# Designing an antibody against a bacterial cupin, one replacement at a time

The target is a cupin type-2 domain-containing protein from bacteria; the sequence used here may be one domain of it. Cupins are built around a compact barrel of beta strands. The antibody covers a patch made of strands and the loops between them, with one arginine contributed by a helix. The patch is mixed: greasy valine and leucine lie near the chain's end, a proline and a histidine sit nearby, and charged arginine, lysine and glutamate side chains are scattered around them.

Every structure and every binding outcome below was computed; nothing was measured at the bench.

Target sequence: MQQPDSSAVVRLGGIELTFLVDETQGSGDLVIFEFLVQPGARVPEPHYHRAVDEFVYGLEGTLTSTVNGEAHELKAGESLMIPRGVKHHHANLHDAPAKALVTLNPGSIGKRYFEEVREAMSDGPPDRTRIIEIMARYELVVL

Starting design, heavy and light variable domains: VH: QVQLLESGAELARPGASVKLSCKASGYTFTDFNMQWVRQRPGQGLEWIGAIDPKIGKARYSQKFKGKATLTADTSSSTASMQLSSLASEDSAVYYCARDDPEGYYWGQGTSVTVSS VL: DIQMTQSPSSLSASLGGKVTITCKANQDIFYSLAWYQHKPGKGPRLLIYYADLLQSGISSRFSGSGSGRDYSFSISNLEPEDAATYYCLQRFLYPYTFGGGTKLEIK

The two are predicted to dock like this:
């Protein structure tokens, strides 16, 4: 049984990702993290993955996820399958924290991607151009 | 290279129906939603609806619910829009467009004229 | 449904000048806004997507900005061929919605 340590945690404003499996483990085909979203927080900007499928499983609270132009209120025990090429966005539009389990397959969008985004956010106002450039390198396509 | 080829101009009487087609090539048809937009003479652009060709699910603006019906045939890579109960205000140019920032690809437009 | 309020509905400006057009959404659209140019007898032309990204092949005289519910579009150093109608389009949630349009005349 593994318990994550501080090196497995990436914080992006009101968002916290706790990596259970990162891209350096196993074959690198799978990334798994707990996704904690504080009230009013949102991650990432609306986009699709060119090459990576995303599965989201609700753990606590309610996460508002937009998938293929449709809004979904994801509660504990519910799931969303977001295939590559499908536009999506996640936000917490409620007044309690929301938590979900997220898997990414293959693991090309992994912990390193989120660390780079965190670095682009650490210099005062968010550097949106730099974030979009990072997203492009990991094949996240903004719309 | 991506191309969207729309069907030819239509002349119809009030109350009739027409079916417009949009044949896609140069990409995997089921990977992108197909949108429909119209432009009436002297009027602004109006978003009609979109279809997900992989599952056949369509969405419509409220104004076009009951007016437009969107379908997709994956075997021919063709999206279609049927316009029903035509009236003079349906006279317009109708465009199909692929929903993609890498290339917002538009068909050439199909003119529909409704006259008695 | 998301409503887009575009203003002004028309304006007139001199060659070499600058104009600014705004669109306001009735909810957050998270930068999912495009700006189109539309001329009579031609299909719409994408200028700006994702609020401020310039489409390939489009002059840097065109620019976009904004966040949340409030977005702006500007054309600098106006040229005669900029006479057209301009539209914003929100692309966050279906149904997508155009703004009402802004007719630009060059005097």
């Amino acid at each position: 049984m593994q318990q994550p340590d501080s090196s497995a945690v990436v914080r992006l404003g009101g968002i916290e990702l706790t990596f259970l499996v990162d891209e350096t483990q196993g074959s690198g085909d799978l990334v798994i993290f707990e996704f904690l979203v504080q009230p009013g927080a949102r991650v990432p900007e609306p986009h699709y993955h060119r090459a990576v499928d995303e599965f989201v499983y609700g753990l606590e609270g309610t996460l508002t996820s937009t998938v293929n132009g449709e809004a979904h209120e994801l509660k504990a025990g519910e799931s969303l399958m977001i295939p590559r090429g499908v536009k999506h966005h996640h936000a917490n539009l409620h007044d309690a924290p929301a938590k979900a389990l997220v898997t990414l397959n293959p693991g090309s969008i992994g912990k390193r991607y989120f660390e780079e985004v965190r670095e682009a956010m650490s210099d005062g106002p968010p550097d949106r151009t730099r974030i979009i450039e990072i997203m492009a390198r990991y094949e996240l396509v903004v719309l | 290279q991506v191309q969207l080829l729309e069907s030819g101009a239509e002349l119809a009487r009030p109350g009739a129906s027409v079916k417009l087609s949009c044949k896609a090539s140069g990409y995997t048809f089921t990977d992108f939603n197909m949108q429909w937009v119209r432009q009436r003479p002297g009027q602004g652009l109006e978003w009609i609806g979109a279809i997900d060709p992989k599952i056949g699910k369509a969405r419509y603006s409220q104004k076009f619910k009951g007016k437009a019906t969107l379908t997709a045939d994956t075997s021919s890579s063709t999206a279609s829009m049927q316009l029903s109960s035509l009236a003079s205000e349906d006279s317009a140019v109708y465009y199909c467009a692929r929903d993609d920032p890498e290339g917002y690809y538009w068909g050439q437009g199909t003119s529909v004229t409704v006259s008695s | 449904d998301i409503q887009m309020t575009q203003s002004p509905s028309s304006l007139s400006a001199s060659l070499g000048g600058k104009v600014t057009i705004t669109c306001k959404a009735n909810q957050d659209i998270f930068y999912s806004l495009a700006w189109y140019q539309h001329k009579p007898g031609k299909g719409p032309r994408l200028l700006i997507y994702y609020a401020d990204l310039l489409q390939s092949g489009i002059s840097s005289r065109f620019s976009g900005s904004g966040s949340g519910r409030d977005y702006s579009f500007s054309i600098s150093n106006l040229e005669p061929e900029d006479a057209a109608t301009y539209y914003c389009l929100q692309r966050f949630l279906y149904p997508y919605t155009f703004g009402g349009g802004t007719k630009l005349e060059i005097k």

Residues are numbered sequentially along each chain, not by an antibody scheme.

In the starting model, the heavy chain reaches the target's Asn68 and Glu70 through Asn33, Asp52 and Arg59, while its Glu102 forms a salt bridge with the target's Arg50. The light chain covers more ground. Its Phe30 and Phe92 pack around the target's Pro46 and His89, Tyr50 spreads over the greasy end of the patch, and Asp52 pairs with the target's Arg128.

## Light Y31R

As a variant of the best design so far, light Y31R is predicted to be a stronger binder of the target, and it becomes the new best. Position 31 is in the first light-chain loop, where the tyrosine packs on the target's Arg128. The arginine still packs there, but now sits close to two like charges, Arg42 and Arg128, and the backbone hydrogen bond from light Tyr50 to Arg128 disappears. None of this explains a gain, so the cause stays open.

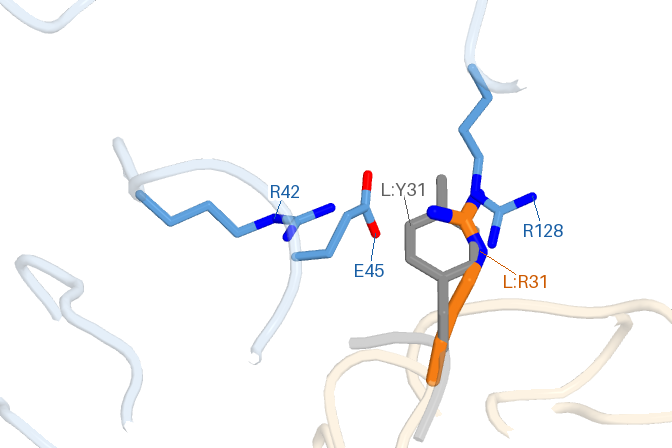
Close-up of light Y31R, with the old side chain in gray, the new one in orange, and the target's Arg42, Glu45 and Arg128 in blue. These views use one predicted model apiece and draw its polar contacts as dashes; some don't hold up in repeat predictions, and the text doesn't count them.

## Heavy E102Y

Given heavy E102Y, the mutant is expected to fall far short of the best design so far, which stays unchanged. Glu102, in the third heavy-chain loop, holds the target's Arg50 in a salt bridge. With tyrosine, the model settles on no trustworthy placement, so there are no new contacts to read. A likely factor is charge: tyrosine is neutral and cannot replace glutamate's pairing with an arginine.

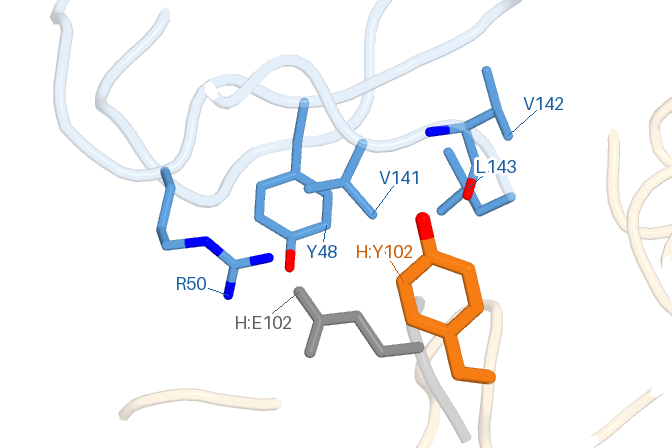
Close-up of heavy E102Y, laid onto the earlier design's pose, near the target's Tyr48, Arg50, Val141, Val142 and Leu143.

## Heavy N33D

Heavy N33D, compared with the best design so far, is predicted to enhance affinity for the target, and it is carried forward. Asn33, in the first heavy-chain loop, makes a hydrogen bond to the target's Asn68. The aspartate is nearly the same size but negatively charged, and it only grazes Asn68. On paper a contact is lost, so the contacts do not account for the improvement.

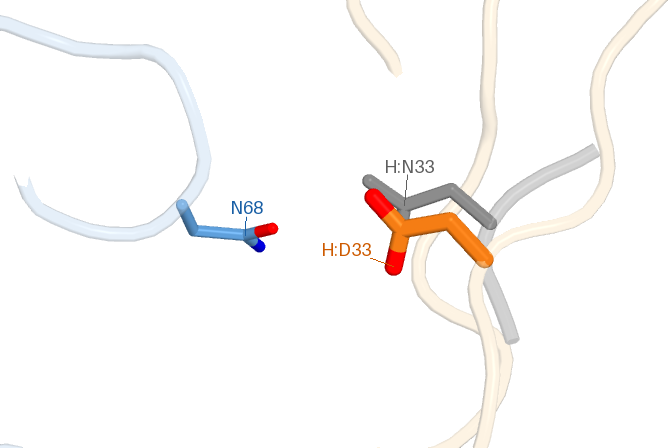
Close-up of heavy N33D beside the target's Asn68.

## Light S32H

Light S32H leaves the binder's predicted hold on the target much looser than in the best design so far, and is dropped. Ser32, in the first light-chain loop, is a small residue that lightly touches the target's Pro46 and Leu143. With histidine, the model finds no reliable placement. One plausible reading is that a bulky, polar ring suits these greasy neighbors poorly.

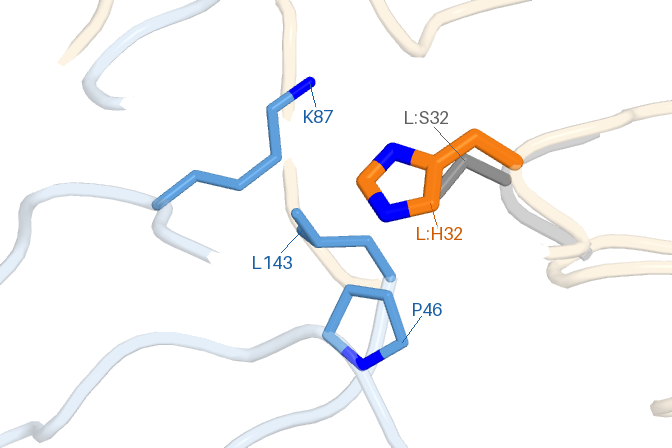
Close-up of light S32H with the target's Pro46, Lys87 and Leu143.

## Light D52P

As a variant of the best design so far, light D52P is predicted to be a weaker binder of the target, so aspartate stays. Asp52, in the second light-chain loop, forms a salt bridge with the target's Arg128. Proline has no charge to offer, and the model shows it making no lasting contact with the target. Losing that charge pair probably accounts for at least part of the drop.

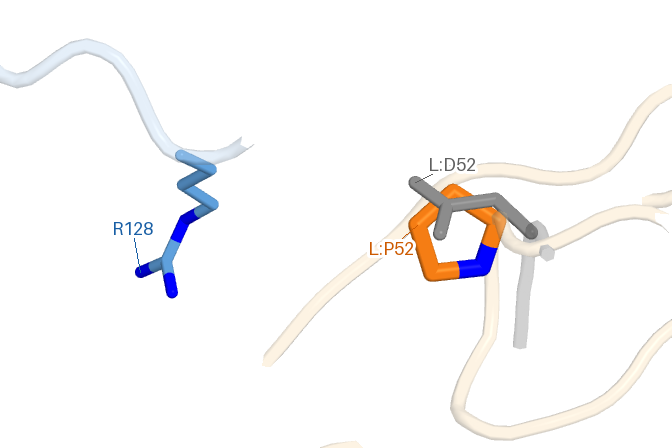
Close-up of light D52P with the target's Arg128.

## Heavy D33A

Given heavy D33A, the mutant is expected to fall far short of the best design so far, and it is not kept. This returns to the first heavy-chain loop, where Asp33 only brushes the target's Asn68. Alanine loses even that. The drop is large for so faint a contact. It suggests that a polar side chain matters here in a way the contacts do not capture.

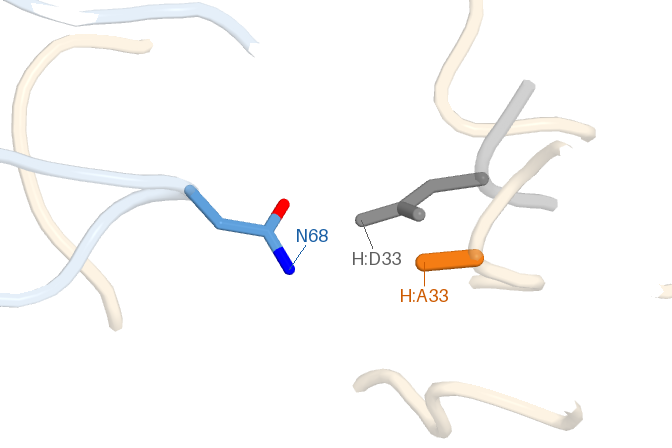
Close-up of heavy D33A beside the target's Asn68.

## Light L93N

Light L93N, compared with the best design so far, is predicted to reduce affinity for the target severely, and leucine is retained. Leu93, in the third light-chain loop, packs on the target's Thr66, Glu70 and Ala71. Asparagine swaps that packing for a hydrogen bond to His89. Elsewhere, heavy Glu102 gains a hydrogen bond to Tyr48, but light Phe30 no longer packs on Pro46 and His89, and light Arg91 loses its backbone hydrogen bond to Lys87. Asparagine is probably too polar to replace leucine's greasy packing.

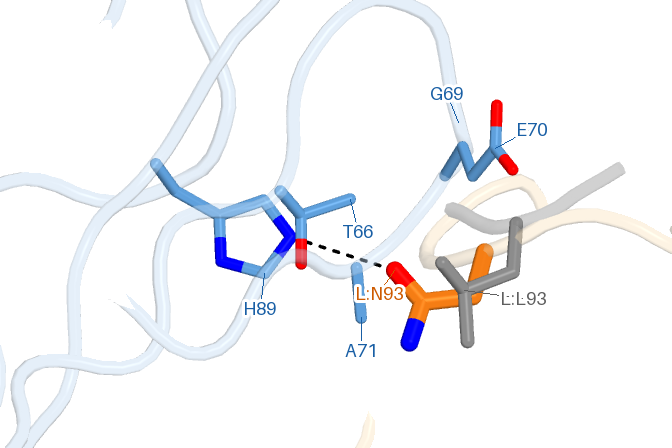
Close-up of light L93N with the target's Thr66, Gly69, Glu70, Ala71 and His89.

## Light Y94W

Light Y94W leaves the binder's predicted hold on the target looser than in the best design so far, and goes no further. Tyr94, also in the third light-chain loop, packs on the target's Asn68 and Gly69 and shares a backbone-to-backbone hydrogen bond with Gly69. Tryptophan keeps that bond and the packing on Gly69, and its side chain adds a hydrogen bond to the backbone of Asn68. In exchange, heavy Arg59 loses its own hydrogen bond to that backbone, and light Leu93 shifts its packing from Ala71 to Gly69. The larger side chain may be disturbing its neighbors.

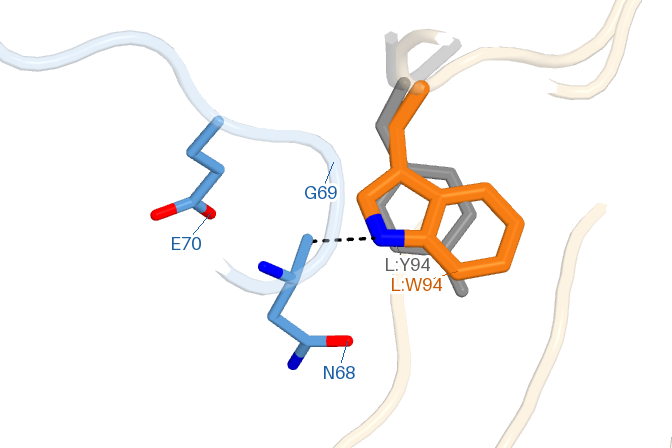
Close-up of light Y94W with the target's Asn68, Gly69 and Glu70.

## Light F92Q

As a variant of the best design so far, light F92Q is predicted to be a weaker binder of the target, and phenylalanine stays. Phe92 packs its ring on the target's Pro46, Thr66 and His89. Glutamine makes only glancing contact with Pro46, Thr66, Gly69 and Lys87, and neighboring light Leu93 stops packing on Thr66. The likely cost is the aromatic ring, which a flexible polar chain does not replace.

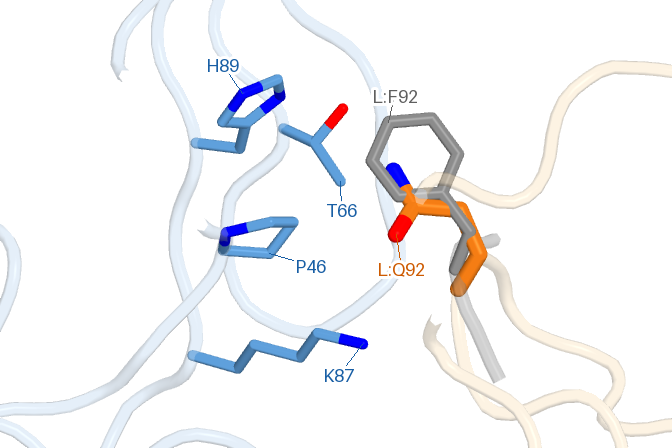
Close-up of light F92Q with the target's Pro46, Thr66, Lys87 and His89.

## Light F92V

Given light F92V, the mutant is expected to fall far short of the best design so far, which again stands. Valine is greasy like phenylalanine, but much smaller and without a ring. It only skims the target's Thr66, Gly69 and Lys87, and the packing on Pro46 and His89 is gone. Greasiness alone therefore seems insufficient here; the size or aromatic character of the ring appears to count.

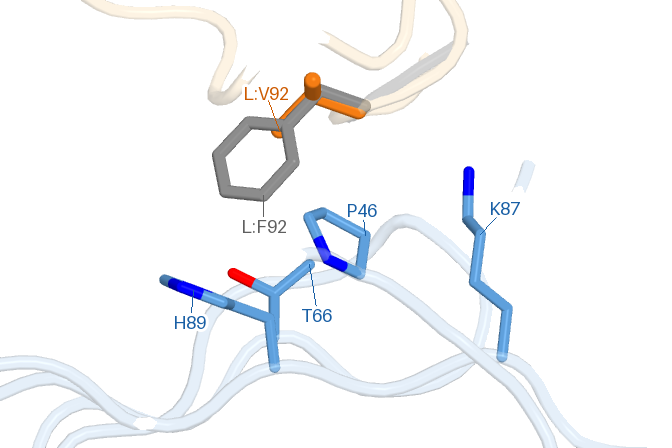
Close-up of light F92V with the target's Pro46, Thr66, Lys87 and His89.

## Light Y50A

Light Y50A, compared with the best design so far, is predicted to enhance affinity for the target by a large margin, and it becomes the new best. Tyr50, in the second light-chain loop, makes a hydrogen bond to the target's Glu45 and packs on Glu45, Ile132, Val142 and Leu143. Alanine gives all that up, leaving a hydrogen bond from its own backbone to Arg128. Heavy Arg59 also loses its hydrogen bond to the backbone of Asn68, and light Leu93 its packing on Thr66. The contact tally points the other way, so it does not explain the gain; relief from a bulky side chain is only a possibility.

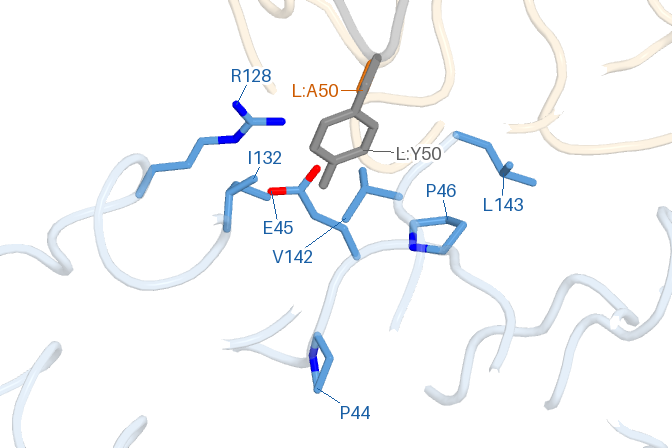
Close-up of light Y50A with the target's Pro44, Glu45, Pro46, Arg128, Ile132, Val142 and Leu143.

## Light L93K

Light L93K leaves the binder's predicted hold on the target much looser than in the best design so far, and is set aside. Leu93 now packs on the target's Glu70. Lysine could in principle pair with that negative charge, but the model shows no such salt bridge, only packing on Gly69. A long, charged chain seems a poor substitute for a compact, greasy one.

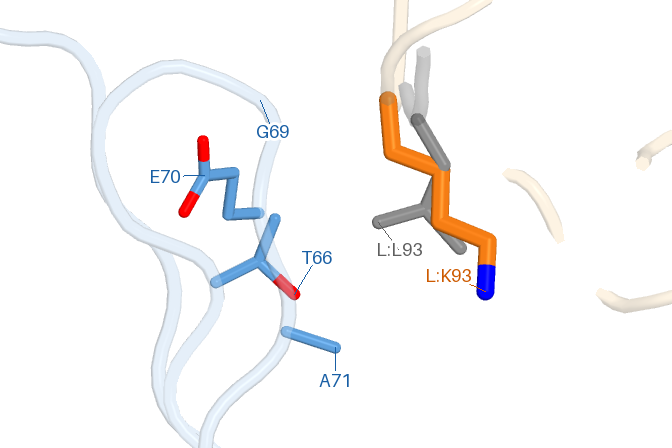
Close-up of light L93K with the target's Thr66, Gly69, Glu70 and Ala71.

## Light F30W

As a variant of the best design so far, light F30W is predicted to be an equally effective binder of the target, so the best design is left as it is. Phe30, in the first light-chain loop, packs on the target's Pro46 and His89. Tryptophan keeps both and extends to Val43 and Ala91. Both side chains are large and aromatic, which probably explains the tolerance, though the extra reach brings no predicted benefit.

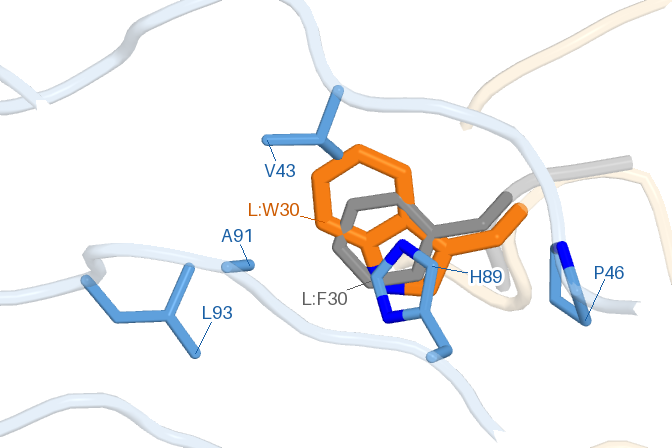
Close-up of light F30W with the target's Val43, Pro46, His89, Ala91 and Leu93.

## Heavy D52E

Given heavy D52E, the mutant is expected to roughly equal the best design so far, and it is not adopted. Asp52, in the second heavy-chain loop, barely reaches the target's Asn68. The longer glutamate makes a hydrogen bond to it. The negative charge is the same either way, and the added bond makes no visible difference to the prediction.

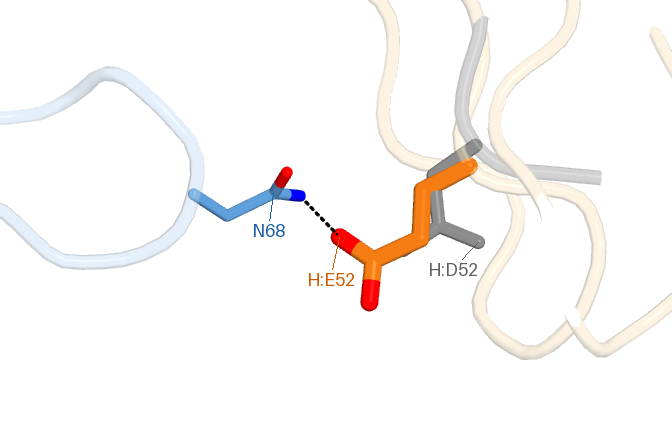
Close-up of heavy D52E with the target's Asn68.

## Light S32I

Light S32I, compared with the best design so far, is predicted to preserve affinity for the target, and serine remains. Isoleucine packs properly on the target's Pro46 and Leu143, where serine only touches them. Heavy Glu102 gains a hydrogen bond to Tyr48 and packing on Val141, and light Asp28 gains a salt bridge with Arg42. Against that, light Phe30 and Phe92 both lose their packing on Pro46, and Phe92 also leaves His89. These gains and losses may roughly cancel.

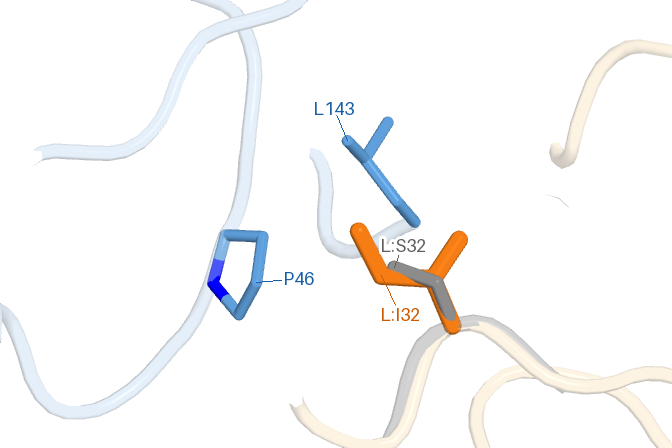
Close-up of light S32I with the target's Pro46 and Leu143.

## Light Y96Q

Light Y96Q leaves the binder's predicted hold on the target about as it was in the best design so far, and is not carried forward. Tyr96, in the third light-chain loop, makes a hydrogen bond to the target's Lys87; glutamine makes no steady contact. Light Ser32 picks up a hydrogen bond to Lys87, which may compensate, and light Ala50 now packs on Leu143. The salt bridge between heavy Glu102 and Arg50 is missing from this model, yet the prediction holds level.

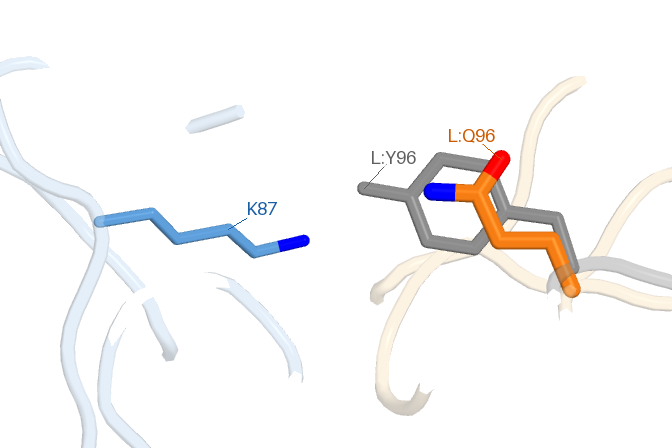
Close-up of light Y96Q with the target's Lys87.

## Light L93I

As a variant of the best design so far, light L93I is predicted to be about as effective a binder of the target, so leucine keeps its place. Isoleucine trades the packing on the target's Glu70 for light touches on Thr66, Gly69 and Ala71, while light Arg31 gains a salt bridge with Glu45. The two side chains are similar in size and equally greasy, which fits the even result.

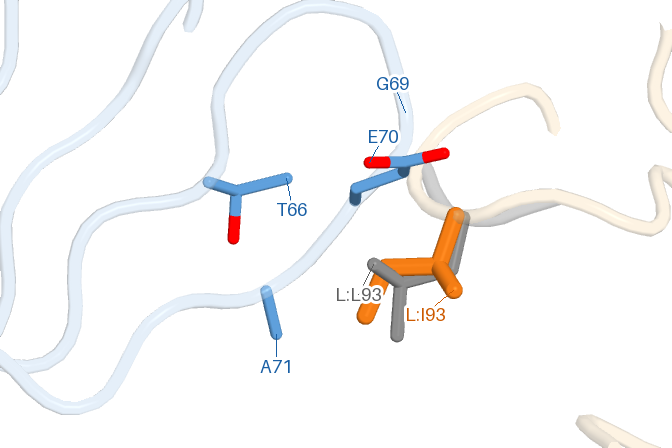
Close-up of light L93I with the target's Thr66, Gly69, Glu70 and Ala71.

## The design that comes out on top

The overall best design carries light Y31R, heavy N33D and light Y50A, and is predicted to bind far better than the starting design.

Final design, heavy and light variable domains: VH: QVQLLESGAELARPGASVKLSCKASGYTFTDFDMQWVRQRPGQGLEWIGAIDPKIGKARYSQKFKGKATLTADTSSSTASMQLSSLASEDSAVYYCARDDPEGYYWGQGTSVTVSS VL: DIQMTQSPSSLSASLGGKVTITCKANQDIFRSLAWYQHKPGKGPRLLIYAADLLQSGISSRFSGSGSGRDYSFSISNLEPEDAATYYCLQRFLYPYTFGGGTKLEIK

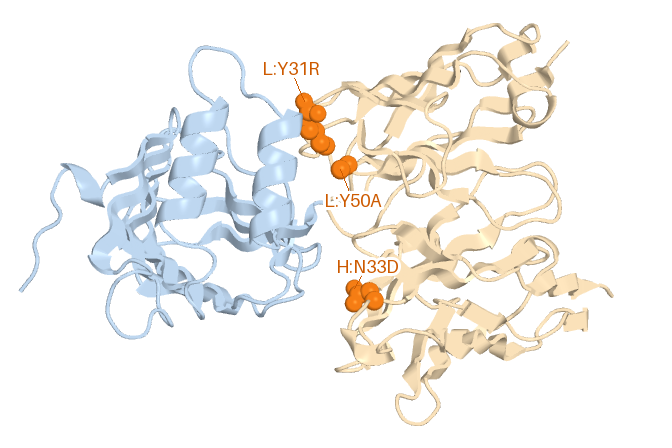
The whole final complex, with the target in pale blue, the binder in pale orange, and the side chains that differ from the start as orange spheres.

## What this target wants from a binder

The predictions favor a light chain that presents a greasy, aromatic face to the target's Pro46, Thr66 and His89. Light position 92 needs phenylalanine, since neither a polar chain nor a small greasy one replaces it. Position 30 accepts either phenylalanine or tryptophan. Position 93 wants a medium-sized greasy residue, leucine or isoleucine; asparagine and lysine are best avoided. Tyrosine is preferred over tryptophan at 94, while 96 tolerates glutamine.

Charge matters around the edges. Light Asp52 is worth keeping opposite the target's Arg128, and heavy Glu102 opposite Arg50, although the level result without that second salt bridge in the light Y96Q model warns against crediting the bridge alone. Heavy Arg59 and Lys57 both pair with Glu70 in the final model, but neither was varied. Heavy position 33 favors aspartate over asparagine and suffers badly with alanine, while heavy 52 takes aspartate or glutamate equally well.

At light position 50, small alanine is strongly favored over tyrosine, despite the contacts tyrosine makes. Light 31 favors arginine over tyrosine, for reasons the model does not reveal. Light 32 accepts serine or isoleucine but not histidine. The broader lesson is that counting contacts is not enough: all three replacements that were kept gave up at least one contact, and each was still predicted to improve binding.